# Designing an antibody against an archaeal HPr protein

How does an antibody grip a surface where small hydrophobic patches lie among charged side chains and exposed backbone? It must cover the patches while giving the polar groups partners to replace their water. That is the problem at this site on an archaeal HPr family phosphocarrier protein, which spans helices, loops and part of a strand.

Target sequence: MERTVTIVPEAGLHARPASKFVQTANEYDAEVTIEKIDGDGGPVNAASMLSVTSLNAAHGDEVRLAAEGDDAEAALDALEEILSTPEAGDDGDDGNDGDGE

Starting antibody Fv: VH: QVQLQQSGPRLVRPSQTLSLTCAISGDSISSSVYLWSWIRQSPSRGLEWLGRTNAFNPEYNDYAVSVKSRITVNPDTSRNQFTLQLNSVTPEDTALYYCARDIESPNSKYGLRIDYWGQGTLVTVSS VL: QSALTQPASVSGSPGQSITISCTGTSSVFGKKNSINWYQQHPDKAPKVLLYEYSKRPSGVSSRFSGSKSGNTASLTISGLQAEDQADYHCSSSRMFRPDVFGGGTKLTVL

In silico complex, binder last:
Amino acid sequence: MERTVTIVPEAGLHARPASKFVQTANEYDAEVTIEKIDGDGGPVNAASMLSVTSLNAAHGDEVRLAAEGDDAEAALDALEEILSTPEAGDDGDDGNDGDGE
Amino acid sequence: QVQLQQSGPRLVRPSQTLSLTCAISGDSISSSVYLWSWIRQSPSRGLEWLGRTNAFNPEYNDYAVSVKSRITVNPDTSRNQFTLQLNSVTPEDTALYYCARDIESPNSKYGLRIDYWGQGTLVTVSS
Amino acid sequence: QSALTQPASVSGSPGQSITISCTGTSSVFGKKNSINWYQQHPDKAPKVLLYEYSKRPSGVSSRFSGSKSGNTASLTISGLQAEDQADYHCSSSRMFRPDVFGGGTKLTVL
């Protein structure tokens, strides 16, 4: 089971976003891999902090997630959400709220 | 080579805060691949893992349920060390305290192991 | 009660093989858990003996071997020697989860 996701967090898969991604991958039994689209080095273990940070995936990069296991779909849903969600403090809606909704 | 050197008081009064420091030499606490733990040992409970920190994301620290309400583990990257604070101690917190480095293997499927331990600090909680 | 159970003590004579068990629930024997073994001599810190059930770090004798069957991990020491007299601890570790230690096993070499 596979997903292609564009990385939204400004830090890419480094620091807090990477730790949250790896932590979430470890909450599931599914074995999940991640690789950069058009990148070298092949897929790496999504549950490994060493592997994920070494991927050097940046904001705006596309990645392929692949999962195997009974909870693979749930794992991919959760990981896609992390990669597609801006970091904390990017609630992003201050301008709209300021328009008097 | 990597060494973990502990320091801190050996006698703490009940209701006070136990504070220990683990200084790292031969390695950097800022490595993205290591995690840093505190473990204690007592005759009644054996080895008991207390908590773990990552220098990048201390807000995601893991703590043992038994102490979660009272414990803080903090990295200090500028001094290449990490600390244990355990609040509101009782005599049941009397133990030999260790700091430790957790490592994953590059080809490991998952999980961690402790590859370096501090020398141990016997802390007595007594009036 | 610890989530990992070890016998309190085992004994053997020099040259014998002995086995120490570590039994737990499926939650501590999960696919992403590492079952580790630590050796601890008196008045010393533990040191890792085995990890991921059976892998030996550099410098650990091949007399130490490990296995898994269901929710039981086993440490086997072949060719028992006097210096093997120590405490042996199993643990289960998973990244971003609390570690769990067994109660420990005292090995006496007779």
């Amino acid at each position: 089971m596979e997903r292609t996701v564009t990385i939204v967090p400004e830090a890419g898969l480094h620091a807090r976003p990477a730790s949250k991604f790896v932590q979430t991958a470890n909450e599931y039994d599914a074995e999940v891999t991640i690789e950069k689209i058009d990148g070298d080095g092949g897929p790496v273990n999504a549950a490994s902090m060493l592997s994920v940070t070494s991927l050097n995936a940046a904001h705006g990069d596309e990645v392929r997630l692949a999962a195997e296991g009974d909870d693979a779909e749930a794992a991919l849903d959760a990981l896609e959400e992390i990669l597609s969600t801006p970091e904390a403090g990017d609630d992003g809606d201050d301008g709209n709220d300021g328009d008097g909704e | 080579q990597v060494q973990l050197q502990q320091s801190g008081p050996r006698l703490v009064r009940p209701s006070q805060t136990l504070s220990l420091t683990c200084a790292i030499s031969g390695d950097s606490i800022s490595s993205s691949v290591y995690l840093w733990s505190w473990i204690r040992q007592s005759p009644s409970r054996g080895l008991e893992w207390l908590g773990r920190t990552n220098a990048f994301n201390p807000e995601y620290n893991d703590y043992a349920v038994s102490v979660k309400s009272r414990i803080t583990v903090n990295p200090d990257t500028s001094r290449n060390q990490f600390t244990l604070q355990l609040n509101s101690v009782t005599p049941e917190d009397t133990a030999l305290y260790y700091c430790a480095r957790d490592i994953e293997s590059p080809n490991s499927k998952y999980g961690l192991r402790i590859d370096y331990w501090g020398q141990g600090t016997l802390v007595t909680v007594s009036s | 009660q610890s989530a990992l159970t070890q016998p309190a003590s085992v004994s053997g004579s020099p040259g014998q093989s002995i086995t120490i068990s570590c039994t737990g629930t499926s939650s501590v024997f999960g696919k992403k858990n590492s079952i580790n073994w630590y050796q601890q001599h008196p008045d010393k810190a533990p040191k890792v003996l085995l990890y991921e059930y059976s892998k030996r770090p550099s410098g650990v004798s091949s007399r130490f071997s490990g296995s898994k069957s269901g929710n039981t991990a086993s440490l086997t020491i072949s060719g028992l020697q006097a210096e093997d007299q120590a405490d042996y601890h199993c643990s289960s570790s998973r990244m971003f989860r609390p570690d769990v230690f067994g109660g420990g096993t005292k090995l006496t070499v007779l």

Numbering runs sequentially along each chain, not by an antibody scheme. Every structure and every effect described here is computed, not measured.

At the start, heavy E104 hydrogen-bonds to target S48 and the backbone of M49 and L50, while heavy Y110 rests against target N45 and A47. Light K32 and R94 bond to the backbone within target A25 to A30, and light F96 covers target V22 and Q23. Each step is compared with the baseline, the best design so far.

## Step 1

Heavy E59→R, S105→G and S108→G: probable impairment. Heavy E59, in CDR-H2, forms a salt bridge with target R16, whereas the two CDR-H3 serines make little or no contact. The variant has no reliable pose, so the charge reversal cannot be separated from any loosening by the glycines.

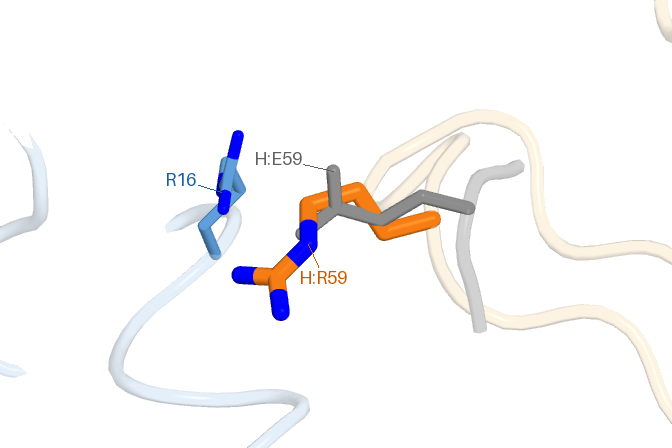
Heavy E59→R near target R16, overlaid on the earlier pose, with the old side chain gray, the new one orange and the target blue. Dashes in these pictures mark polar contacts in a single prediction; the text follows the consensus of the predictions, so the two can differ.

## Step 2

If the binder undergoes heavy E59→R and I103→T, its complex is predicted to form less readily. The glutamate paired with target R16 is again removed. Heavy I103 has no steady contact, though it may support CDR-H3. The uncertain pose leaves the cause open.

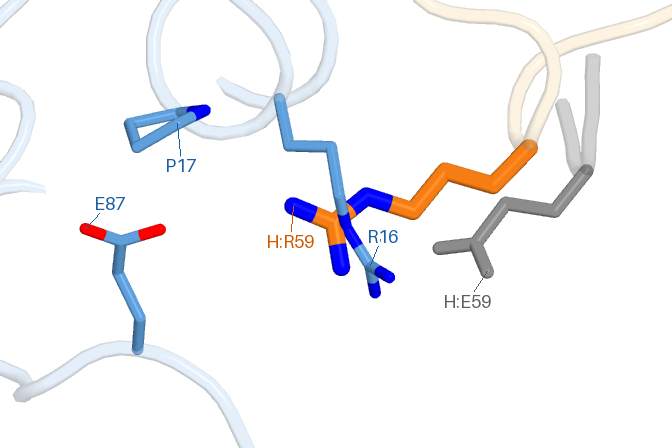
Heavy E59→R overlaid on the earlier pose, with target R16, P17 and E87.

## Step 3

With heavy F56→L and Y110→L, predicted binding weakens. In the baseline, heavy F56 lies against target A15, and heavy Y110 against target N45 and A47. Leucine may be a poor substitute for one or both flat rings, but no dependable pose shows which.

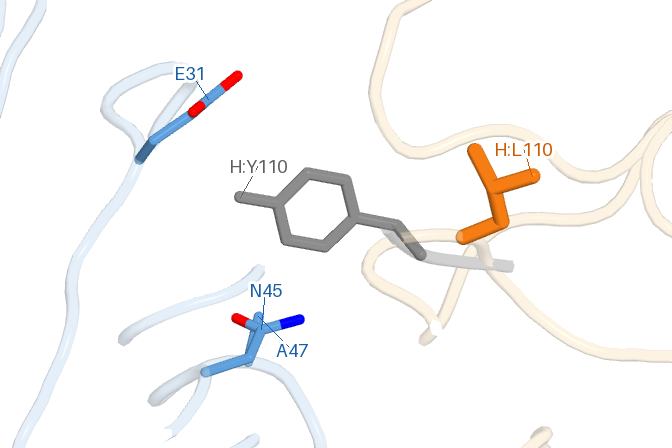
Heavy Y110→L with target E31, N45 and A47.

## Step 4

Heavy E59→R and K109→G with light R97→G: probable improvement. Heavy R59 now pairs with D90 in the target's acidic tail. Heavy G109 keeps the hydrogen bond to target N45, which needs only the binder's backbone, and light G97 gives up mere glancing contacts.

Light K31 and K32 gain packing against target D29 and N26 respectively, while heavy N57 loses its bond to target S19. Trimming two long, positive side chains may let the loops settle, although no mutation is isolated. All three enter the baseline.

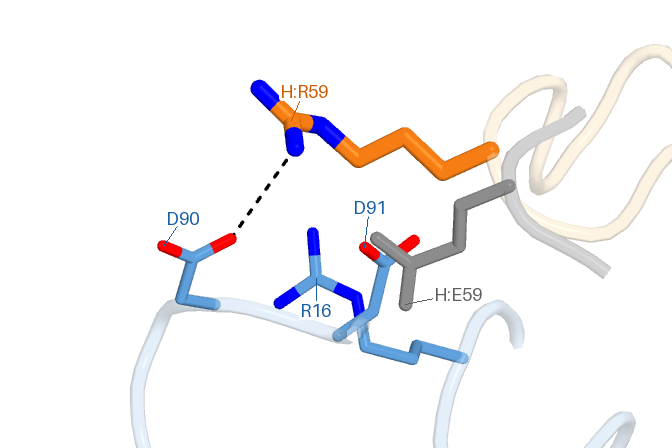
Heavy E59→R with target R16, D90 and D91.

## Step 5

After heavy N57→D, heavy S108→G and light M95→L, the complex is expected to form more readily. Heavy D57 settles against target S19, which the asparagine only grazes. Target N45 gains a bond from the heavy G108 backbone and packing from heavy Y110, perhaps because glycine lets CDR-H3 turn closer. Light L95 trades packing against target M49 for faint contacts. All three mutations carry forward.

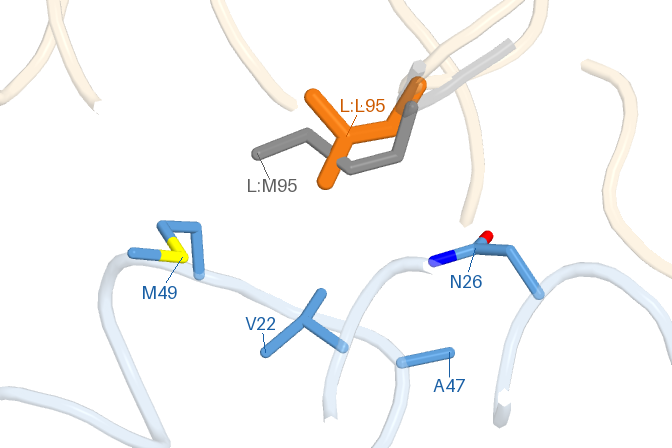
Light M95→L with target V22, N26, A47 and M49.

## Step 6

With heavy V33→Y and Y110→R, modelled binding weakens sharply. Heavy Y33 still meets target L50, but heavy R110 loses the ring's contacts with target N45 and A47. The pose shifts, breaking the bonds from heavy G109 to target N45 and from light K32 to target A25. The lost ring is a plausible cause, though extra bulk at heavy 33 may contribute.

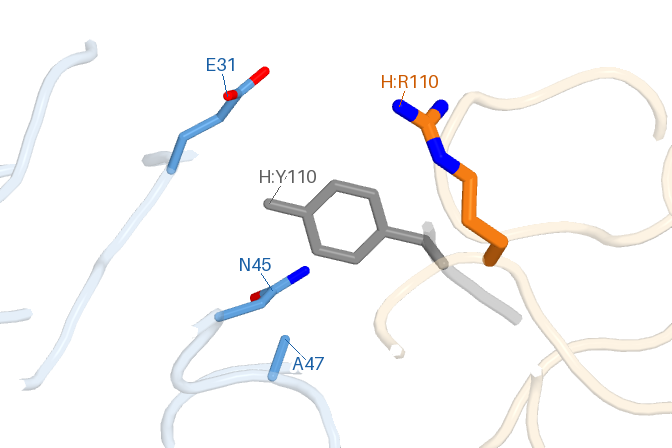
Heavy Y110→R with target E31, N45 and A47.

## Step 7

Heavy S32→Y and V33→E with light K32→Y: probable severe impairment. Light K32 bonds to the backbone of target A25, Y28 and A30. Its ammonium group can serve three carbonyls, which a tyrosine hydroxyl cannot. Heavy E33 also puts charge where valine meets hydrophobic target L50. Either could matter, but no reliable pose emerges.

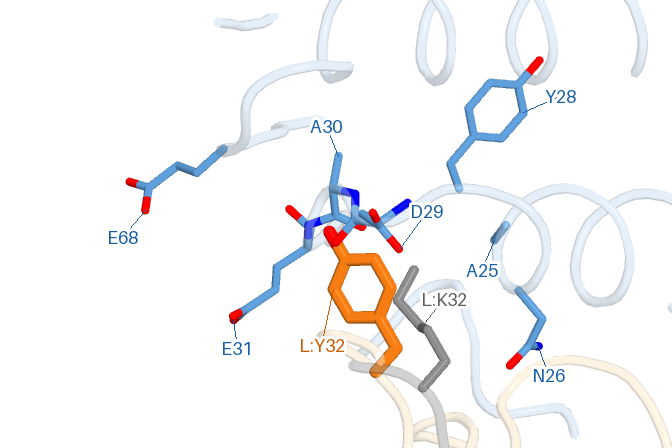
Light K32→Y overlaid on the earlier pose, with target residues including A25, Y28 and A30.

## Step 8

If the binder undergoes heavy S31→A and R59→P, its complex is predicted to form more readily. In the current baseline, heavy R59 sits near the equally positive target R16. Proline makes no steady contact itself, but its neighbour, heavy P58, now packs against that arginine. Reduced repulsion or a stiffer loop may help. Heavy 31 has no steady contact before or after, and both mutations join the baseline.

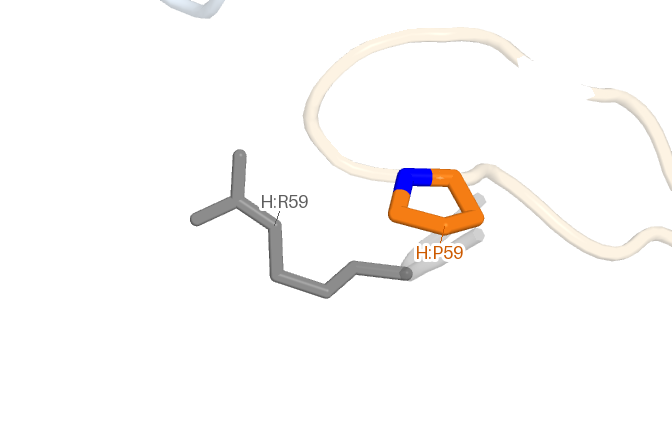
Heavy R59→P, with the old binder overlaid on the new pose and no target residue close enough to draw.

## Step 9

With heavy A55→P and P59→R, predicted binding holds roughly steady. Heavy R59 packs against target R16 despite their like charges, and heavy P55 and F56 gain contacts with target M49 and T53 respectively. Meanwhile heavy P58 leaves target R16, and heavy Y110 leaves target E31. Gains and losses seem to cancel, and the baseline stands.

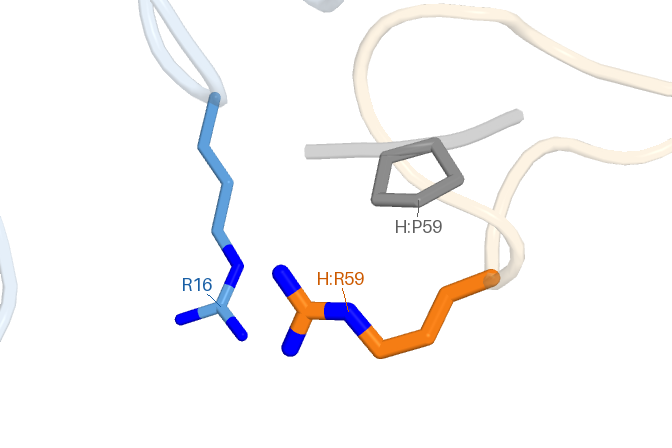
Heavy P59→R beside target R16, with the old binder overlaid on the new pose.

## Step 10

Heavy P59→R with light V28→E: probable large impairment. Heavy R59 again takes over from heavy P58 at target R16. Target S19 gains contacts, but light K32 loses its packing against target N26. Light 28 has no steady contact in either form, so the glutamate may act by disturbing CDR-L1. The contacts alone do not explain so large a drop.

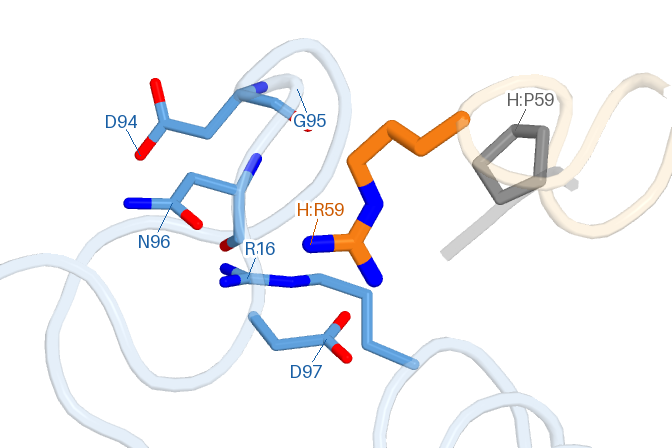
Heavy P59→R with target R16 and D94 to D97, the old binder overlaid on the new pose.

## Step 11

After heavy G108→T, heavy Y110→L and light F96→T, the complex is expected to form far less readily. Heavy L110 loses target E31 and A47, while light T96 keeps target Q23 but loses V22. The pose shifts, and the backbone bond to target N45 passes from heavy G109 to T108. New contacts at target S19 and N26 apparently cannot make up for two rings.

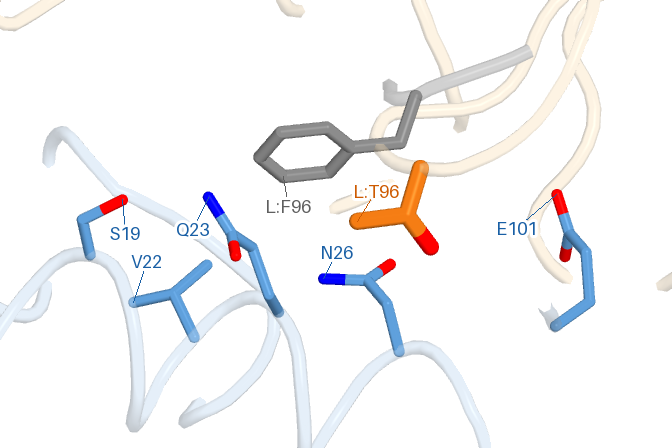
Light F96→T with target S19, V22, Q23, N26 and E101.

## Step 12

With heavy Y60→N and light K32→Y, computed binding weakens greatly. Heavy Y60 only brushes target Q23, whereas light K32 bonds to the backbone of three target residues. As in step 7, the pose becomes unreliable. The repetition points toward the lysine, although it is never replaced alone.

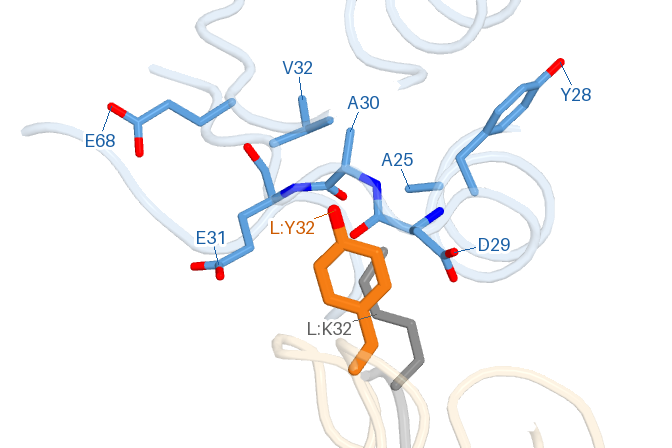
Light K32→Y overlaid on the earlier pose, with target residues including A25, Y28 and A30.

## Step 13

Heavy Y60→M, G108→R and Y110→M: probable severe impairment. Heavy M60 reaches target S19, and heavy R108 takes over the backbone bond to target N45. Heavy M110, however, loses target E31 and A47, and light K31 and K32 lose packing too. A flexible chain again seems unable to stand in for the tyrosine.

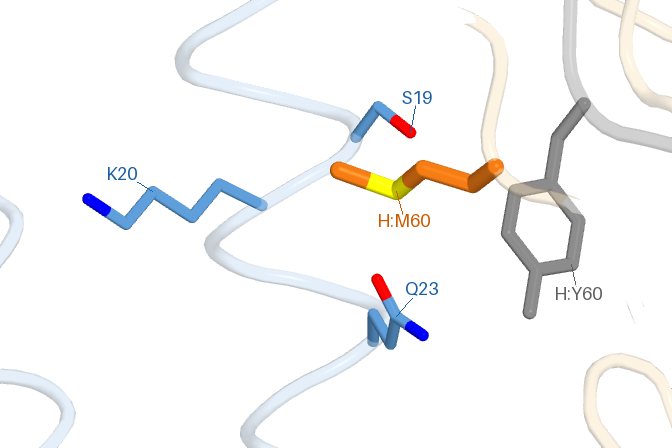
Heavy Y60→M with target S19, K20 and Q23.

## Step 14

If the binder undergoes heavy P59→R and light D99→R, its complex is predicted to form much less readily. Neither original residue steadily touches the target, and the variant has no trustworthy pose, so contacts offer no explanation. Added positive charge or a disturbed CDR-L3 is possible.

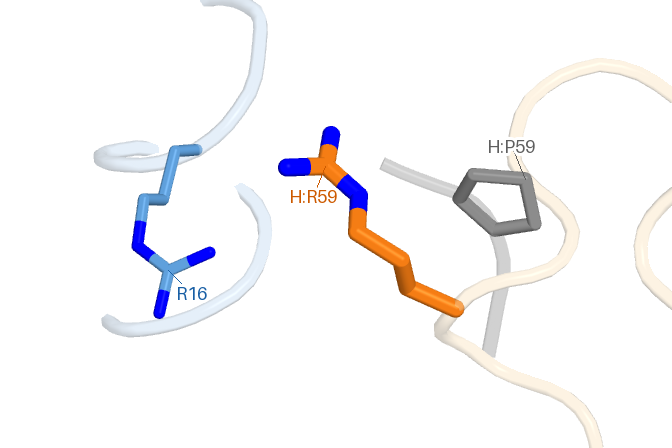
Heavy P59→R overlaid on the earlier pose, beside target R16.

## Step 15

With heavy D57→S, heavy P58→A and light R94→G, modelled binding weakens. Heavy D57 packs against target A15 and shares a backbone hydrogen bond with target R16, which heavy P58 also covers. Their smaller replacements only skim these residues, and light G94 loses the arginine's bond to the target N26 backbone. These losses may add up, even as light F96 gains contact with target N26.

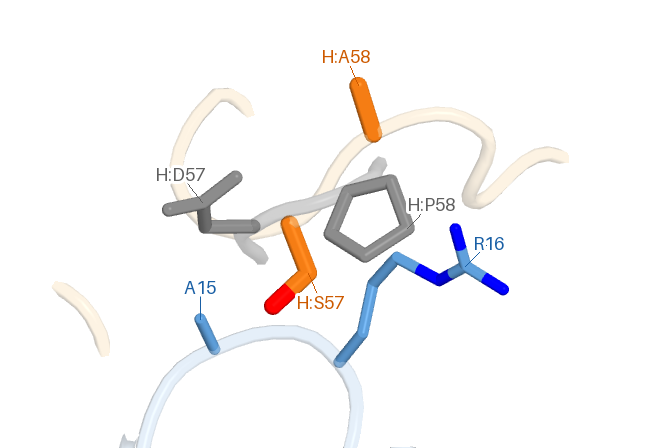
Heavy D57→S and P58→A with target A15 and R16.

## Step 16

Heavy D57→Q and E104→H: probable large impairment. The heavy E104 carboxylate suits target S48 and the backbone NH groups of M49 and L50, at the start of a helix. Histidine is unlikely to reproduce that network, and heavy Q57 may upset the fit at target A15 and R16. Without a reliable pose, both remain inferences.

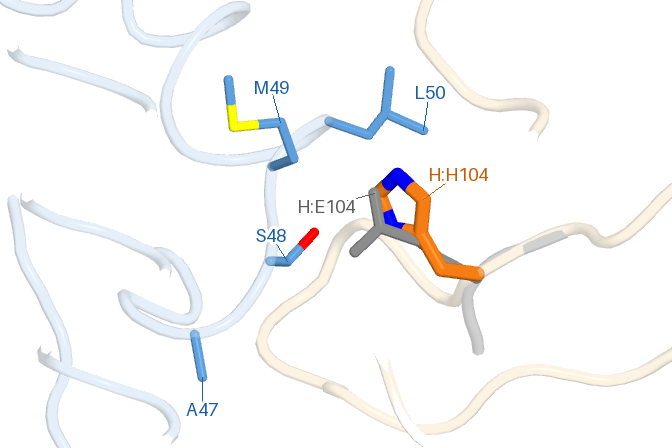
Heavy E104→H overlaid on the earlier pose, with target A47, S48, M49 and L50.

## What this target wants

The best design comes from step 8 and is predicted to bind far better than the start, in a confidently modelled pose. It carries heavy S31→A, N57→D, E59→P, S108→G and K109→G, with light M95→L and R97→G.

Final design: VH: QVQLQQSGPRLVRPSQTLSLTCAISGDSISASVYLWSWIRQSPSRGLEWLGRTNAFDPPYNDYAVSVKSRITVNPDTSRNQFTLQLNSVTPEDTALYYCARDIESPNGGYGLRIDYWGQGTLVTVSS VL: QSALTQPASVSGSPGQSITISCTGTSSVFGKKNSINWYQQHPDKAPKVLLYEYSKRPSGVSSRFSGSKSGNTASLTISGLQAEDQADYHCSSSRLFGPDVFGGGTKLTVL

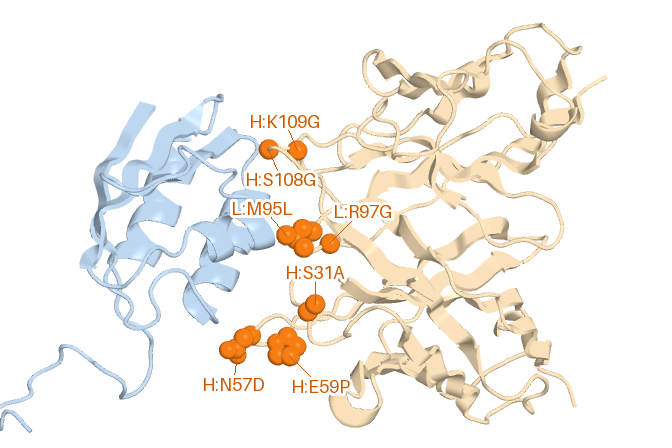
The final complex, with the target pale blue, the binder pale orange and side chains that differ from the start as orange spheres.

The predictions favor charged side chains that meet the target's backbone: a carboxylate at heavy 104 for target S48 to L50, a lysine at light 32 for target A25, Y28 and A30, and an arginine at light 94 for target N26.

For packing, they favor aromatic rings at heavy 110 against target E31 and A47, at light 96 against target V22 and Q23, and at heavy 56 against target M49, with a compact hydrophobic residue at heavy 33 beside target L50. Glycines at heavy 108 and 109 suit the approach to target N45, while heavy D57 and P58, followed by proline, fit target A15 and R16.

The predictions discourage replacing those rings with nonaromatic side chains, exchanging the backbone-binding groups, or altering charge at light 28 and 99. Arginine at heavy 59 depends on context, appearing in better, unchanged and worse designs. Because every step combines mutations, each of these preferences is an inference from the overall pattern.